User: The target is a nuclear transport factor 2 family protein from Gammaproteobacteria.

Target sequence: MDVSQTLIDLEMELVSPLARASVERIDALLSEGFEECGSSGKVITKADVMKAGGSIPEYSLSDFSVQMLGEGAALVKYRANTQGQNSYRSSVWVNYGNRWQMLHHQSTALPSDV

Starting minibinder: QLFNVEFPPDDATPAQRRYFRRRQLQGRLRDLERYLRYIRARIRAGINVARNRAIEREALRLIRRTRRQIRAL

Co-folded model of the target and the binder:
């Protein structure tokens, strides 16, 4: 199986209505060390996500790039649009032997025409 | 950020917490129902039928769960 396509599919799944509605699936897709930071400047942890009930804005993802960082680690980059707001994003995924989990997510808000 | 982590205030009353949770669950239900309609349209068009029927089953399960959670508030 192509690891790059697997990770792209997981990124797409993570923002899907199905995953958004399943606390169990969100728990499975996030590493215990998961953190993210975006336009708010606040660091959001896995505990924060699990406490909030896993609500995720609707996203349209494009322009994926996947770079393997070694066995069991990958950097995924892409563009996202949500409600007209564009952003450029990166995620680090890790696999410690049985599944890929997102360890980190970073987003940068983009001007509307970029 | 990837996740919406909006909470009621730390000092929210039980009624305020129920209100926020109800809104969250109602939004989840609407999103799932829209997604289910989309998936069913793809099945009717013959697109990835076996995979989309599996997705349909899971969406229905989550809709039922979400409706139960709303009733339990």
């Amino acid at each position: 199986m192509d690891v790059s396509q697997t990770l792209i599919d997981l990124e797409m799944e993570l923002v899907s209505p199905l995953a958004r509605a399943s606390v169990e699936r969100i728990d499975a897709l996030l590493s215990e060390g998961f953190e993210e930071c975006g336009s708010s400047g606040k660091v959001i942890t896995k505990a924060d996500v699990m406490k909030a009930g896993g609500s995720i804005p609707e996203y349209s993802l494009s322009d994926f790039s996947v770079q393997m960082l070694g066995e069991g680690a990958a950097l995924v980059k892409y563009r996202a649009n949500t409600q007209g707001q564009n952003s450029y994003r990166s995620s680090v995924w890790v696999n410690y032997g049985n599944r890929w989990q997102m360890l980190h997510h970073q987003s940068t808000a983009l001007p509307s025409d970029v | 950020q990837l996740f919406n982590v909006e909470f009621p205030p730390d000092d929210a009353t039980p009624a305020q917490r129920r209100y926020f949770r109800r809104r969250q669950l109602q939004g989840r239900l609407r999103d799932l129902e829209r997604y289910l309609r989309y998936i069913r349209a793809r099945i009717r068009a013959g697109i990835n039928v076996a995979r989309n029927r599996a997705i349909e089953r899971e969406a229905l399960r989550l809709i039922r769960r979400t409706r139960r959670q709303i009733r339990a508030l």

All structures and binding effects here are computed, not measured.

What does Y35E do in the first trial?

Model: Binder Tyr35 rests against target Pro17 and Leu18. The edit brings a predicted gain and becomes the incumbent, the best design so far. Glutamate keeps both contacts, while binder Leu32 and Ala59 now reach target Leu18. Removing the bulky ring may let the helices settle closer.

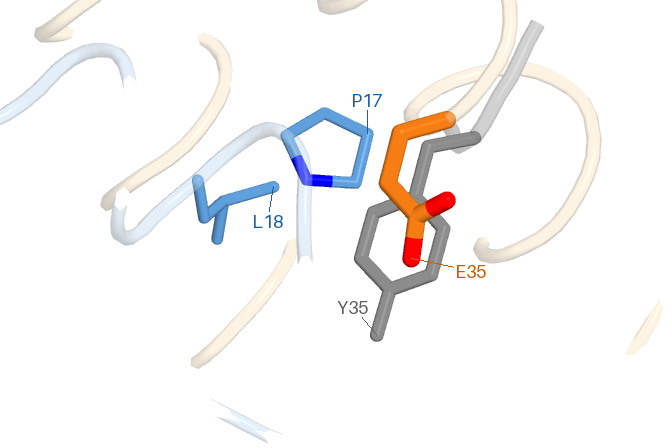
Y35E beside target Pro17 and Leu18, with the old side chain gray, the new one orange and target residues blue. In every panel, a dashed line is a polar contact in that particular model; only those that persist from model to model count as bonds in the text.

User: What about R28Q?

Model: Binder Arg28, in the first helix, touches target Ala21. This is a predicted gain, carried forward. Glutamine keeps that contact. Binder Asp31 and the Gln1 backbone add hydrogen bonds to target Ser55 and Arg89 respectively, perhaps outweighing binder Val5's lost contact with target Asp48.

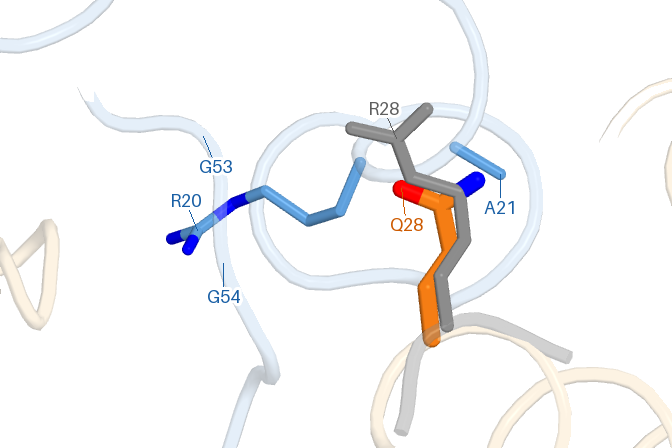
R28Q near target Arg20, Ala21, Gly53 and Gly54.

User: And F3E with L62D?

Model: Binder Phe3 nestles among target Leu14, Arg20, Ile26, Leu30, Phe34 and Val49, while binder Leu62 covers target Leu18, Ala21 and Ser22. The predicted loss is large, so the incumbent stays. No reliable complex emerges. Burying carboxylates in greasy sites is probably costly, though either edit could be responsible.

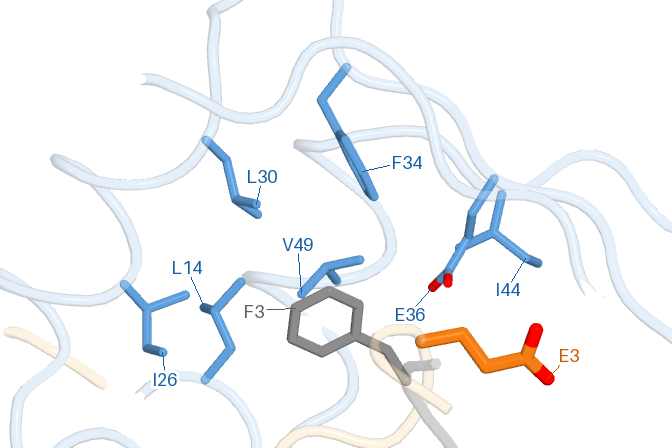
F3E amid target Leu14, Ile26, Leu30, Phe34 and Val49.

User: How do Q1Y and E35L fare together?

Model: Binder Gln1 touches target Glu36 and Ile44 and hydrogen-bonds to Ser40; binder Glu35 meets target Pro17 and Leu18. The pair gives a large predicted loss and is dropped. Tyrosine adds contacts around target Gly38 and Lys42, and leucine keeps glutamate's partners, so the contacts do not explain the result.

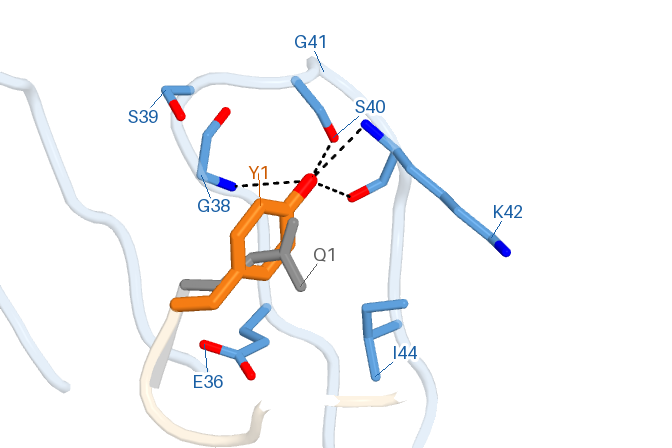
Q1Y with target Glu36, Gly38, Ser40, Lys42 and Ile44.

User: What happens with L2W and Q28F?

Model: Binder Leu2 lies against target Leu14, Met102 and His105, and binder Gln28 against target Ala21. A large predicted loss leaves the incumbent in place. The variant cannot be placed with confidence. One or both rings may be too big for their sites.

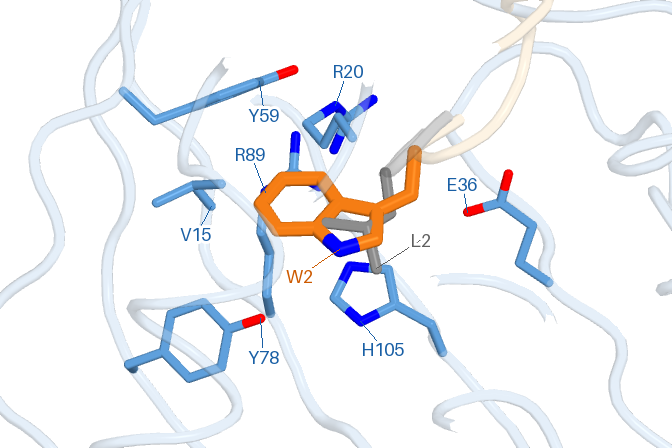
L2W with target Arg20, Glu36, Tyr59 and His105.

User: And E58V?

Model: Binder Glu58, in the second helix, leans on target Leu18. The edit is a predicted loss and is not kept. Valine only grazes that leucine, probably for lack of reach. Binder Asp31 also loses its hydrogen bond to target Ser55, although binder Gln24 picks up target Gly53.

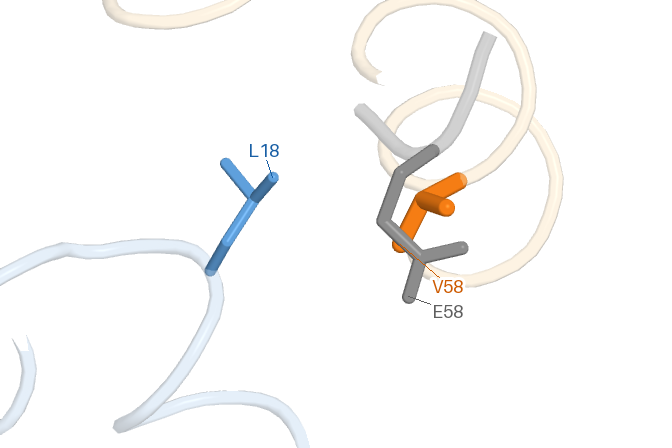
E58V beside target Leu18.

User: What does D31L do?

Model: Binder Asp31 hydrogen-bonds to target Ser55. Replacing it gives a predicted loss, so aspartate stays. Leucine instead touches target Pro17 and Glu58, and binder Gln1 gains a hydrogen bond to the backbone of target Lys42. These apparently fail to make up for the lost polar link.

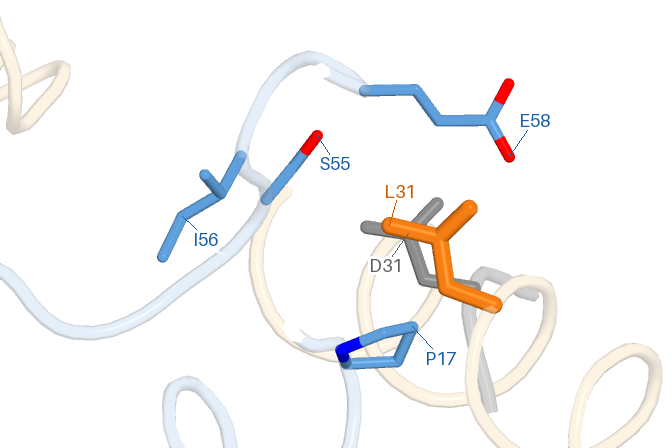
D31L near target Pro17, Ser55, Ile56 and Glu58.

User: How about Q24R?

Model: Binder Gln24 hydrogen-bonds to the backbone of target Ala52. Predicted binding is about level, and the incumbent stands. Arginine keeps the bond and stretches along target Ala52, Gly53 and Gly54, extra contact that seems to add little.

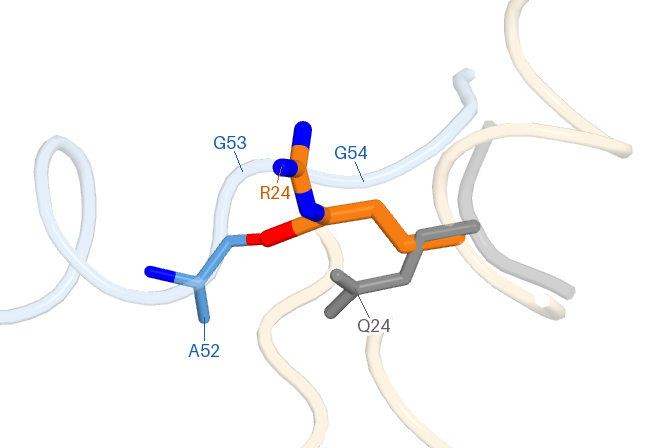
Q24R alongside target Ala52, Gly53 and Gly54.

User: And Q1D with Y38K?

Model: Binder Gln1 sits by target Glu36, Ser40 and Ile44, whereas binder Tyr38 has no lasting target contact. Together the edits yield a predicted gain, and both join the incumbent. Aspartate hydrogen-bonds to target Ser40 and the Gly38 and Ser39 backbones, despite the like charge of Glu36 nearby. Lysine forms a salt bridge with target Glu58. Either change could supply the benefit.

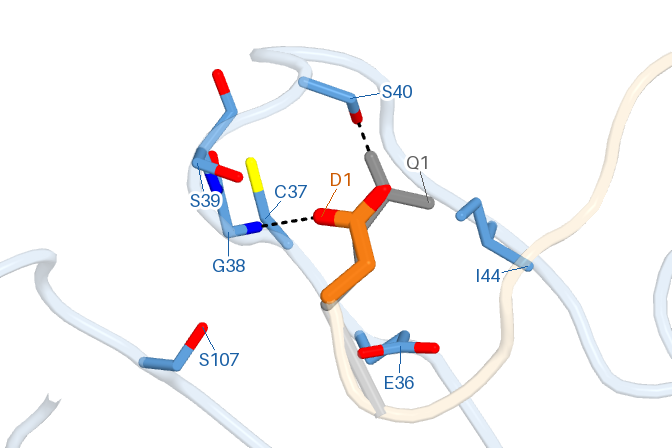
Q1D with target Glu36, Gly38, Ser39 and Ser40.

User: What comes of Q24M and R65Q?

Model: Binder Gln24 now lies along target Gly53 and Gly54, and binder Arg65 pairs with target Glu24. The result is a predicted loss, and neither edit is kept. Methionine touches only target Gly53, while the new glutamine merely brushes target Ala21. The broken salt bridge is a plausible cause, though it is not tested alone.

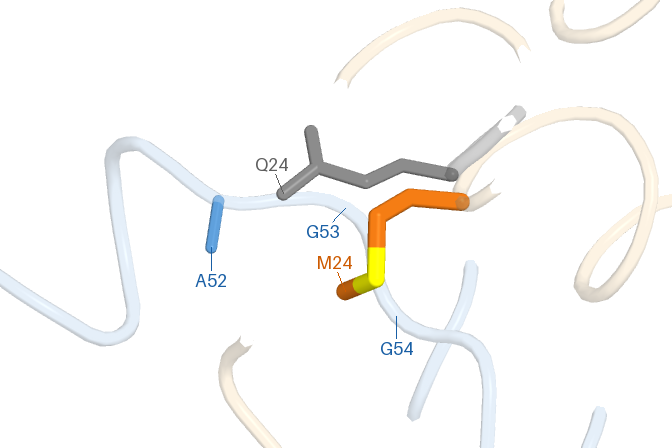
Q24M near target Ala52, Gly53 and Gly54.

User: What about I55K?

Model: Binder Ile55 scarcely reaches target Leu18. A predicted gain makes this variant the incumbent. Lysine rests on that leucine, while binder Glu58 loses contact with it. Lysine's long hydrocarbon stem may cover the patch while leaving its charge in water.

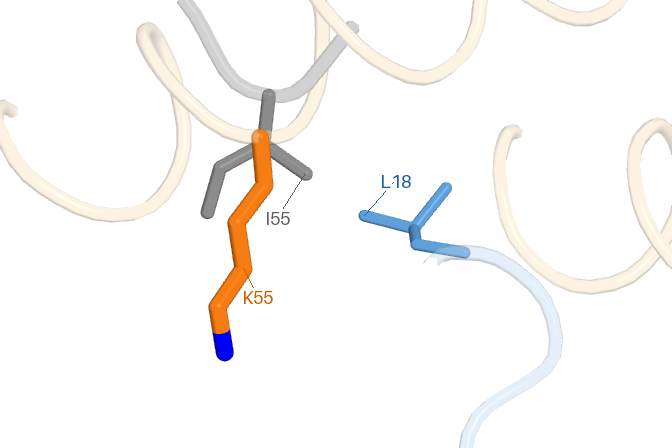
I55K beside target Leu18.

User: And Q24K with Q28T?

Model: Binder Gln24 contacts target Gly53 and Gly54, and binder Gln28 contacts target Ala21. The pair is set aside after a predicted loss. Lysine hydrogen-bonds to the backbone of target Ala52, and threonine retains target Ala21. The binder's opening loop gains contacts, but its Asp31 no longer rests against target Ser55. That shift may matter, but cannot be pinned on either edit.

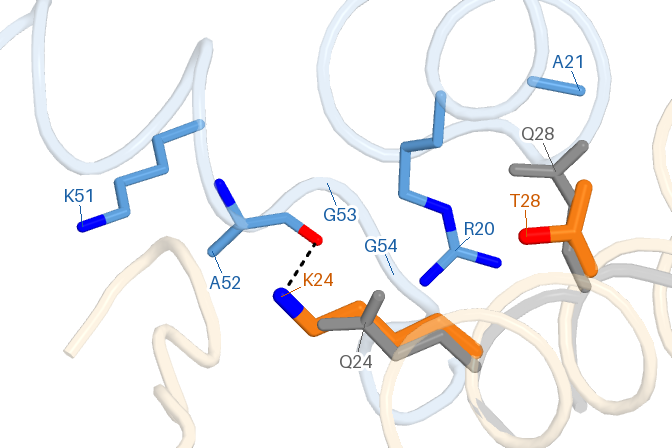
Q24K and Q28T with target Ala21, Ala52, Gly53 and Gly54.

User: How do E35I and R61K fare?

Model: Binder Glu35 covers target Pro17 and Leu18, and binder Arg61 forms a salt bridge with target Glu24. There is a large predicted loss, so both remain. Isoleucine touches only the proline, and lysine finds no steady partner. Reduced packing and the missing charge pair may both contribute.

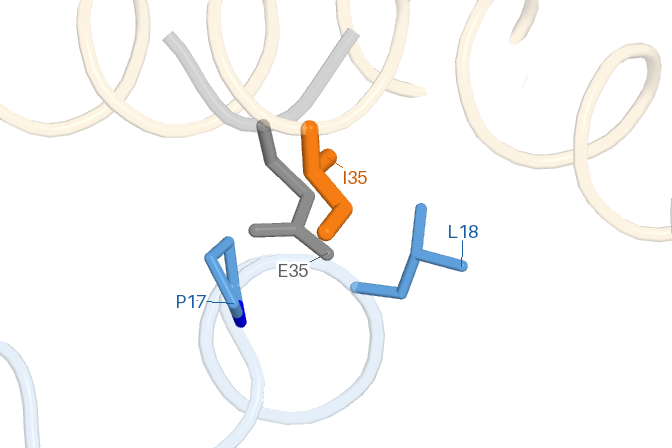
E35I beside target Pro17 and Leu18.

User: What does N4D do?

Model: Binder Asn4 hydrogen-bonds to the backbone of target Ser55. The prediction is essentially unchanged, and asparagine stays. Aspartate loses the bond and only skims target Gly53, Ser55 and Pro57, suggesting that the bond contributes little.

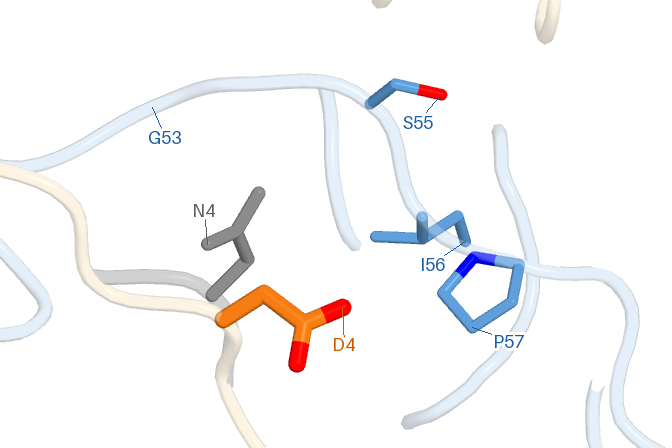
N4D near target Gly53, Ser55, Ile56 and Pro57.

User: And A59W?

Model: Binder Ala59 lightly touches target Leu18. The edit causes a large predicted loss and is discarded. No dependable binding arrangement is found. Tryptophan probably overfills the space where the helices meet that leucine.

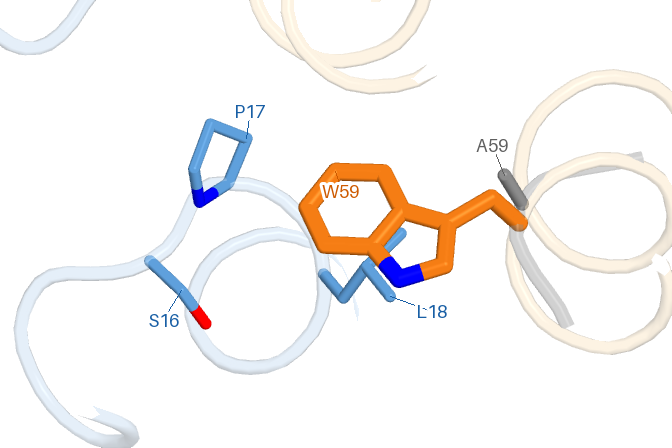
A59W laid onto the earlier design's pose, with target Ser16, Pro17 and Leu18.

User: What about V5W?

Model: Binder Val5 contacts target Ile44 and Ala52. Predicted binding holds about steady, so the incumbent remains. Tryptophan reaches target Arg20, Ala52, Gly53 and Ile56 but leaves Ile44, and binder Phe7 loses target Lys51. These changes may cancel out.

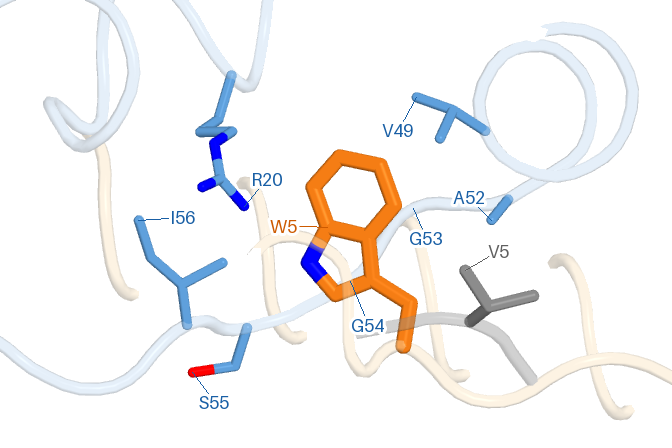
V5W among target Arg20, Ala52, Gly53 and Ile56.

User: Which design is best overall?

Model: The incumbent carrying Q1D, R28Q, Y35E, Y38K and I55K. It shows a large predicted gain over the start and a confidently modelled interface.

Final sequence: DLFNVEFPPDDATPAQRRYFRRRQLQGQLRDLERELRKIRARIRAGINVARNRAKEREALRLIRRTRRQIRAL

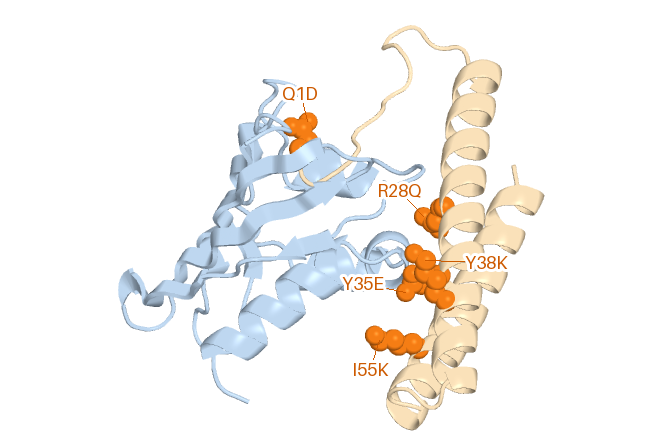
The whole final complex, with the target pale blue, the binder pale orange and side chains that differ from the start as orange spheres.

User: What does this target want from a binder?

Model: The predictions favor hydrophobic anchors flanked by polar contacts. In the binder's opening loop, Leu2 meets target Met102 and His105, Phe3 fills the greasy pocket around target Leu14 and Phe34, and both make backbone hydrogen bonds to target Glu36. On the helices, binder Leu32 and Leu62 cover target Leu18 and Ala21. Around that patch, the favored binder residues are flexible, polar Gln28, Glu35, Lys55 and Glu58, plus a small Ala59.

Binder Asp31 is favored as a hydrogen-bond partner for target Ser55. The best design also bonds its Asp1 to the target's Ser40 loop, and pairs its Lys38 with target Glu58 and its Arg61 and Arg65 with target Glu24, though support for these comes from paired edits.

The predictions argue against bulk at binder position 59 and hydrophobic swaps at 31 and 58. Less certainly, paired edits warn against acids at 3 and 62, large rings at 1, 2 and 28, and leucine or isoleucine at 35. Positions 4, 5 and 24 tolerate some change, but added contact alone does not ensure a predicted gain.